User: The target is arginine--tRNA ligase from the Terrabacteria group: MQYAHARICSILRKAAAEAGIEDWEALSPDELAAKLNLDDAKLELLTHESELALMKAIDGFTDLVAGAARDRAPFRLTHYAQDLAGLFHSFYTNCRVLGEEAELTKARLALVDAARINLAQTLGLLGVSAPAVM

The starting antibody Fv, numbered sequentially along each chain: VH: QLQLQESGPGLVKPSETLTLTCTVSGGSIINSSYVWVWIRQPPGKGLEWIGHILYSGDADYNPSLKSRVTVSVDTSKNQFSLKLNSVAATDTALYYCARQPHPSKEDGDEIWGQGTLVTVSS VL: QSALTQPASVSGSPGQSITISCTGTSSDIQDIDDVSWYQQHPGKAPELMIYKDSERPSGVSDRFSGSKSGNTASLTISGLQAEDEADYYCSSLIGLDTLVFGGGTKLTVL

This is the structural model for those sequences.
Amino acid sequence: MQYAHARICSILRKAAAEAGIEDWEALSPDELAAKLNLDDAKLELLTHESELALMKAIDGFTDLVAGAARDRAPFRLTHYAQDLAGLFHSFYTNCRVLGEEAELTKARLALVDAARINLAQTLGLLGVSAPAVM
Amino acid sequence: QLQLQESGPGLVKPSETLTLTCTVSGGSIINSSYVWVWIRQPPGKGLEWIGHILYSGDADYNPSLKSRVTVSVDTSKNQFSLKLNSVAATDTALYYCARQPHPSKEDGDEIWGQGTLVTVSS
Amino acid sequence: QSALTQPASVSGSPGQSITISCTGTSSDIQDIDDVSWYQQHPGKAPELMIYKDSERPSGVSDRFSGSKSGNTASLTISGLQAEDEADYYCSSLIGLDTLVFGGGTKLTVL
């Protein structure tokens, strides 16, 4: 999972380099996402089953965390992290992120960023570091 | 100079468990810049990635082996290990350990052990 | 079952250039990513020649170059020498965390 998180950060760096963003090597993942203007992505373009499954898992995160805290069941966070990584793997192997039409690439980068944030939050709750750049 | 050395049995019987250890010398396994890797090569055949592990214990595996394989790290001994359950003749191979750069590292600083031959036979 | 296809063998004469291909075959939607190339002489461990599609590690001759276009990566060896005779493997990350090797290519220098 930490390896997968670092790989997602590399996707954002590659996107920034291709977009000609200055000093992209020195930017944090949050700074990269901001420079890529992912907030205005057209998420309705995400229609592949692997995209929808990943989005659903991200959307369910808050309820899962609340349930795990209430039931004192931290193993649910470990299972969620494994499931999220598997869902991202399915999305990434079935859906080209870079090199598509601009609006689709932006929408897929927004999904990539949302998955990055969720993985980092899950790792933080489990007490494991989430390295972006070493 | 950092070196990797594989150790373990050269002969394992079918259905038993293979355990190999990679000892890291000349450097520390506690290093966030690297990933610790197991690869194998059946005699006369190509390379097959088995899996890898971070010093934190975070591991990923070849999907074709995932049900039978475990990789672990012992930071106090500066070692990482491979455990492969229920071996068969097709698991006969030269087993390598390696150190690869973490995805966040921008260089090709990669080191391989010399390999250890494991034969699975009755 | 390798997800990466390489020719079984290639040959060339001293001084020539040769190219070895590596093509993703099991997932037609996603391109191969973070391609490395390894040289393996008989009885020795593989040695990294190219990483991140086209980068050379320190100490690797500039006669070795890598490129990638779409789902095909290429290793080019210029100024072919007798010591280049070896097995060559490509590797790629598939998805986020799965590494796959190609089947290997035997290079013969005639």

Model: All structures and binding outcomes here are predicted, not measured.

User: What's the binding verdict on heavy-chain Leu54→Val with light-chain Ser27→Lys, Asp31→Asn and Gly95→Leu?

Model: Unfavorable: weaker predicted binding. The variant cannot be placed reliably. Losing light-chain Asp31's salt bridge to target Arg96 may contribute, as may shortening heavy-chain Leu54 beside target Gln2, but neither replacement is isolated.

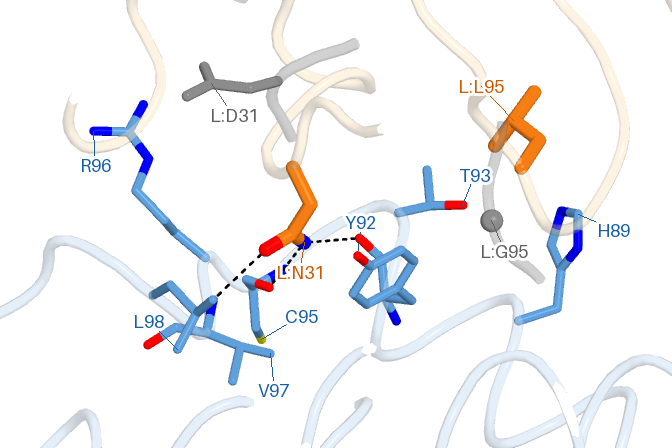
Light-chain Asp31→Asn and Gly95→Leu near target Tyr92 and Arg96, with old side chains gray, new ones orange and target residues blue. Dashes in these pictures mark polar contacts in a single prediction; the description keeps to bonds found in a majority of the models.

User: Does heavy-chain Leu54→Phe, Ser56→Leu, Asp58→Ile plus Ser104→Tyr retain, exceed or fall short of the parent sequence's binding?

Model: It is predicted to fall far short. No dependable pose emerges. Heavy-chain Ser56 normally hydrogen-bonds to target Gln2, and heavy-chain Asp58 to the backbone of target Met1, Gln2 and Tyr3. Hydrocarbon side chains cannot supply those bonds.

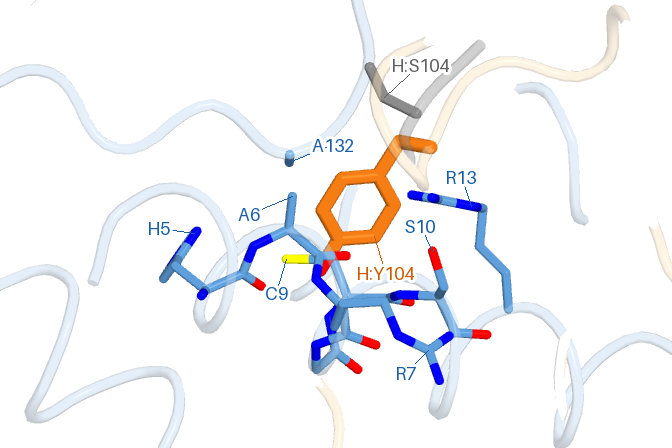
Heavy-chain Ser104→Tyr, overlaid on the parent pose near target Ala6, Ser10 and Arg13.

User: Should heavy-chain Asp58→Thr be considered a gain-of-binding variant?

Model: No, predicted binding drops sharply. Its placement is uncertain, but short, neutral threonine probably cannot replace a carboxylate that accepts hydrogen bonds from the backbone at the start of a target helix.

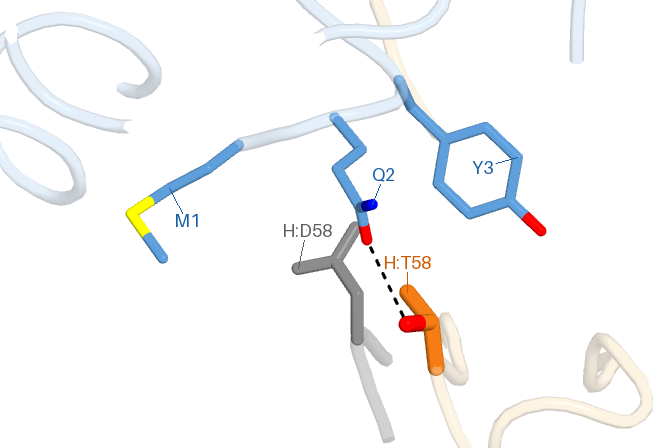
Heavy-chain Asp58→Thr beside target Met1, Gln2 and Tyr3.

User: Does heavy-chain Leu54→Ser undermine what the parent sequence already does well?

Model: Yes, it undermines predicted binding. Leucine rests against target Gln2, and the smaller serine presumably gives up that support, though its contacts remain unresolved.

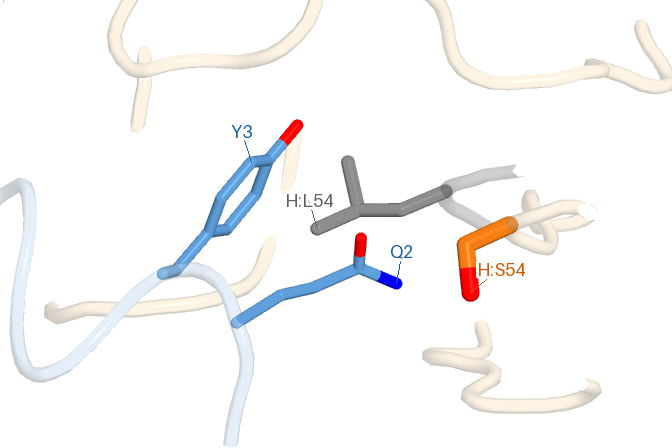
Heavy-chain Leu54→Ser beside target Gln2 and Tyr3.

User: Choose one label for heavy-chain Asp60→Gly with light-chain Ser27→Arg, Asp31→Ser and Leu96→Pro: beneficial, detrimental or neutral.

Model: Detrimental, by prediction. Light-chain Leu96 nestles among target Ala4, Arg7, Ile8 and Phe88. Proline could distort that loop, and light-chain Ser31 cannot keep the salt bridge to target Arg96. Without a trustworthy pose, both explanations are tentative.

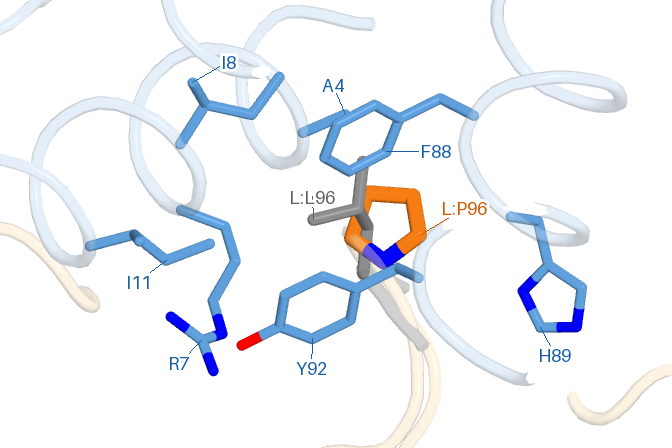
Light-chain Leu96→Pro among target Ala4, Arg7, Ile8 and Phe88.

User: What's the verdict on heavy-chain His52→Tyr and His102→Val with light-chain Asp31→Tyr and Asp33→Trp?

Model: Unfavorable: weaker computed binding. The new contacts are unclear, but aromatic rings cannot reproduce the salt bridges from light-chain Asp31 to target Arg96, or from light-chain Asp33 to target Arg7 and Lys14.

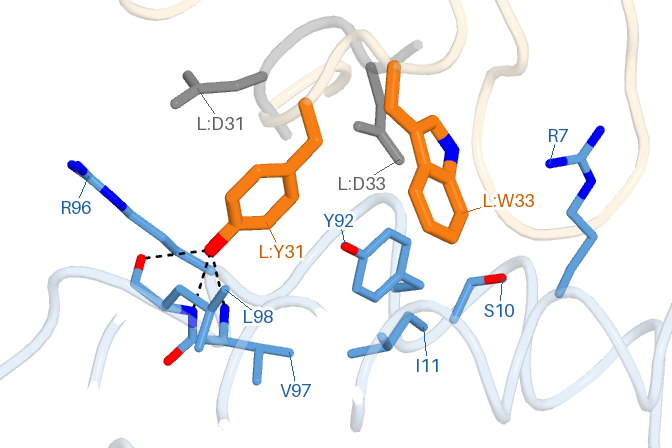
Light-chain Asp33→Trp and Asp31→Tyr near target Arg7, Ser10 and Arg96.

User: Does heavy-chain Ser32→Val with light-chain Ile29→Asp, Asp33→Arg and Leu96→His retain, exceed or fall short of the parent sequence's binding?

Model: It falls far short in the predictions. No convincing complex emerges. Light-chain Arg33 may repel target Arg7 and Lys14, while light-chain His96 may be too polar for leucine's site.

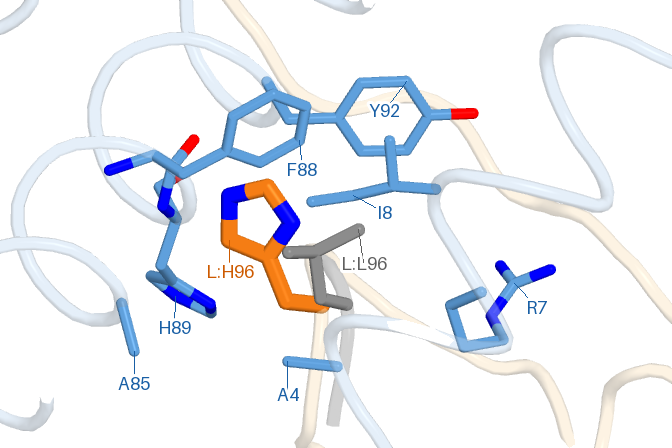
Light-chain Leu96→His, overlaid on the parent pose near target Arg7, Ile8 and Phe88.

User: Is light-chain Gly95→Tyr plus Leu96→Asn a gain-of-binding variant?

Model: No, a large loss of binding is predicted. The geometry is uncertain. Tyrosine could crowd the spot where glycine grazes target His89, Tyr92 and Thr93, and asparagine sacrifices leucine's hydrophobic surface. This step cannot separate those effects.

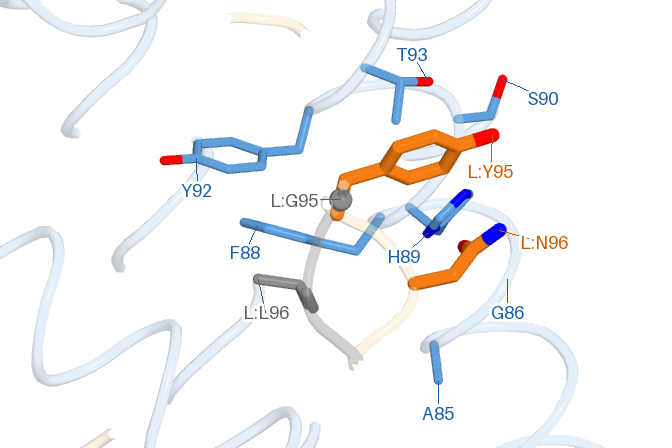
Light-chain Gly95→Tyr and Leu96→Asn, overlaid on the parent pose near target Phe88, His89 and Tyr92.

User: Do heavy-chain Ser32→Val, Asp58→Leu and Pro103→Ser with light-chain Ile94→Trp undermine the parent sequence?

Model: Yes, predicted binding suffers badly, so the starting design remains the parent sequence. The variant has no reliable placement. Heavy-chain position 58 again loses its carboxylate, and heavy-chain Pro103's ring no longer supports target Tyr3 and Arg7; either could matter.

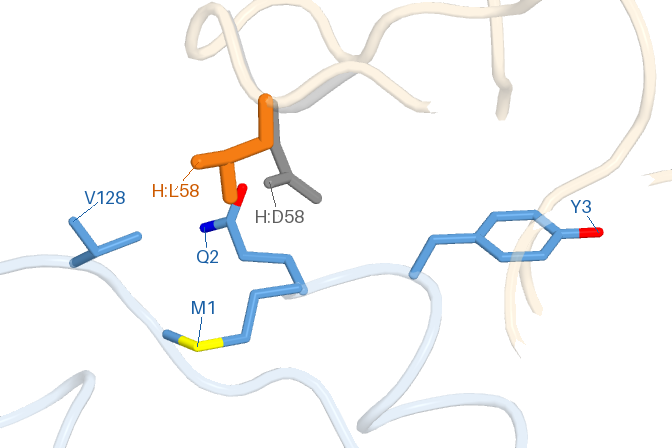
Heavy-chain Asp58→Leu, overlaid on the parent pose near target Met1, Gln2 and Tyr3.

User: Is light-chain Ile29→Pro beneficial, detrimental or neutral?

Model: Strongly beneficial in the predictions, and it joins the parent sequence. Proline keeps isoleucine's contact with target Asn94 and its backbone hydrogen bond to Arg96, while adding packing against target Thr93, Cys95 and Arg96. Neighboring light-chain Gln30 gains hydrogen bonds to the backbone of target Tyr92, Cys95 and Val97, suggesting that proline holds the loop in a complementary shape. Heavy-chain Ser104 stops resting against target Met134.

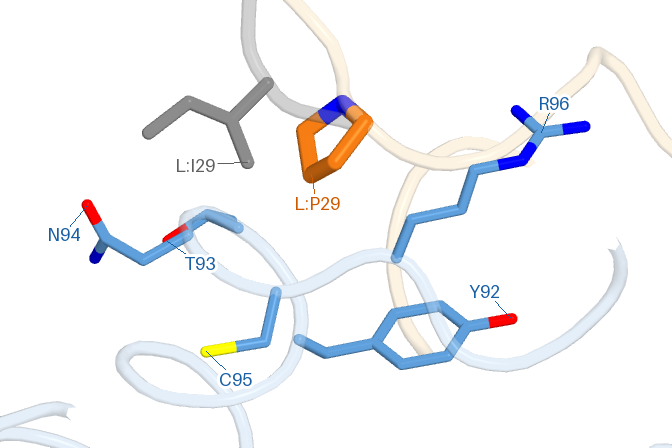
Light-chain Ile29→Pro beside target Tyr92 through Arg96.

User: What's the binding verdict on heavy-chain Asp58→Thr plus Asp60→Glu?

Model: Unfavorable: much weaker predicted binding. Neither new residue holds a steady contact, and the hydrogen bonds to the target's Met1–Tyr3 backbone disappear. The antibody shifts, with heavy-chain Val35 releasing target Tyr3 and heavy-chain Leu54 and Ser56 releasing target Gln2. Together with the earlier lone threonine replacement, this suggests the carboxylate anchors the whole patch.

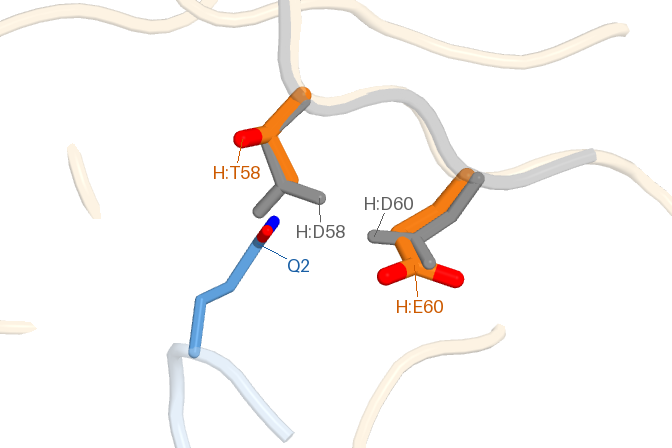
Heavy-chain Asp58→Thr and Asp60→Glu with target Gln2, the parent antibody overlaid on the new pose.

User: Does heavy-chain Asp58→Glu plus His102→Met retain, exceed or fall short of the parent sequence's binding?

Model: It is predicted to exceed it, and both replacements carry forward. Glutamate preserves the carboxylate and its hydrogen bonds while adding packing against target Met1. Methionine lies against target Tyr3, whereas histidine only brushes target Ala6. Heavy-chain Ser104 now meets that alanine, and heavy-chain Glu106 forms a salt bridge with target Arg13. Neither replacement can take sole credit.

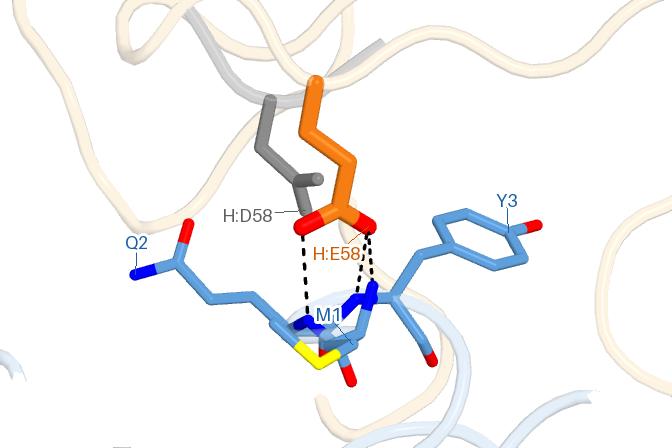
Heavy-chain Asp58→Glu beside target Met1, Gln2 and Tyr3.

User: Should heavy-chain Val35→Leu and Ser104→Asp with light-chain Leu96→Phe and Asp97→Thr be considered a gain-of-binding variant?

Model: Yes, it gains predicted binding and becomes the parent sequence. Phenylalanine keeps leucine's contacts with target Ala4, Arg7 and Phe88, and reaches target His89 and Tyr92. It also restores the starting design's contact with target Ile8 and backbone hydrogen bond to Arg7. That arginine loses packing from light-chain Asp33 and a backbone hydrogen bond from light-chain Gly95.

The other replaced positions keep their target partners, Tyr3 or Ala6. Better filling of an aromatic-lined site is a plausible cause, though this step does not isolate it.

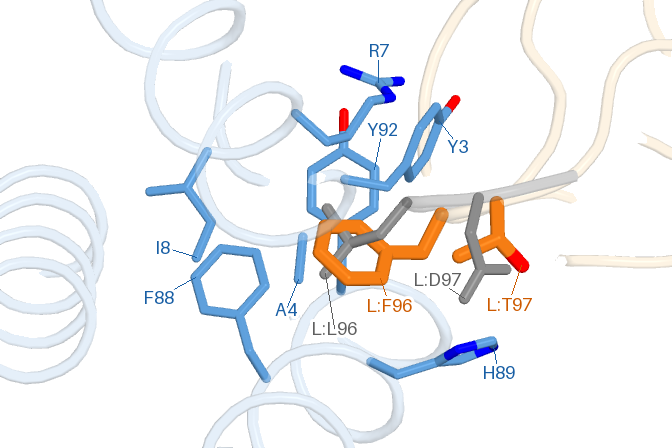
Light-chain Leu96→Phe and Asp97→Thr among target Tyr3, Arg7, Phe88, His89 and Tyr92.

User: Does heavy-chain Ser32→Gly undermine what the parent sequence does well?

Model: No, predicted binding keeps pace, and the parent sequence stays unchanged. Neither residue contacts the target consistently in this background, which probably explains the tolerance.

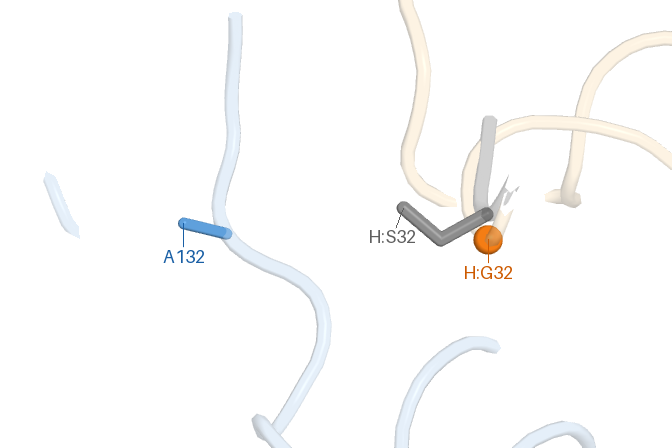
Heavy-chain Ser32→Gly with target Ala132.

User: Choose one label for heavy-chain Leu35→Phe and Asp104→Asn with light-chain Asp31→Glu and Leu93→Phe: beneficial, detrimental or neutral.

Model: Strongly detrimental, by prediction. Light-chain Glu31 keeps the salt bridge to target Arg96 but approaches target Glu18, which may repel it. The other positions keep their partners, and light-chain Phe93 even adds target Tyr3, so the contacts do not fully explain so large a loss.

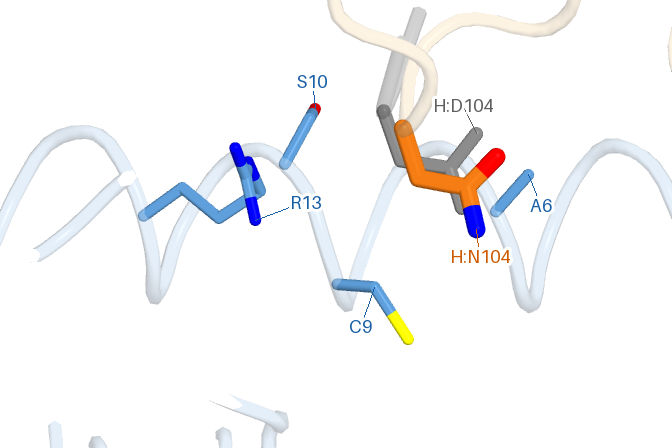
Heavy-chain Asp104→Asn near target Ala6, Ser10 and Arg13.

User: Which design ranks highest, and what does this target want from a binder?

Model: The design from step thirteen, with far better predicted binding than the start. It carries heavy-chain Val35→Leu, Asp58→Glu, His102→Met and Ser104→Asp, plus light-chain Ile29→Pro, Leu96→Phe and Asp97→Thr.

Its sequence: VH: QLQLQESGPGLVKPSETLTLTCTVSGGSIINSSYLWVWIRQPPGKGLEWIGHILYSGEADYNPSLKSRVTVSVDTSKNQFSLKLNSVAATDTALYYCARQPMPDKEDGDEIWGQGTLVTVSS VL: QSALTQPASVSGSPGQSITISCTGTSSDPQDIDDVSWYQQHPGKAPELMIYKDSERPSGVSDRFSGSKSGNTASLTISGLQAEDEADYYCSSLIGFTTLVFGGGTKLTVL

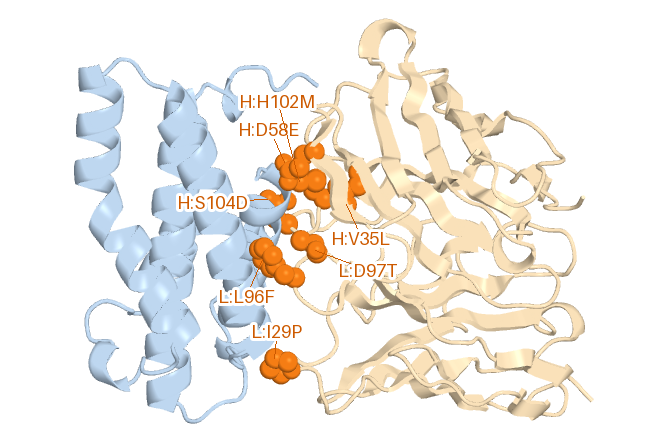
The final complex, with the target pale blue, the antibody pale orange and side chains that differ from the start as orange spheres.

On the heavy-chain side, the predictions favor a carboxylate at 58 for the target's Met1–Tyr3 backbone, leucine at 54 and a hydrogen-bonding residue at 56 for target Gln2, and aliphatic or methionine packing from 35 and 102 against target Tyr3.

On the light-chain side, they favor proline at 29 beside a hydrogen-bonding Gln30, aspartates at 31 and 33 facing target Arg96, Arg7 and Lys14, and a large hydrophobic residue such as phenylalanine at 96.

They most clearly disfavor losing the heavy-chain carboxylate at 58 or shrinking heavy-chain Leu54 to serine. Combined replacements also argue, less directly, against changing those light-chain aspartates, adding bulk at light-chain 95, or putting proline or a polar residue at light-chain 96.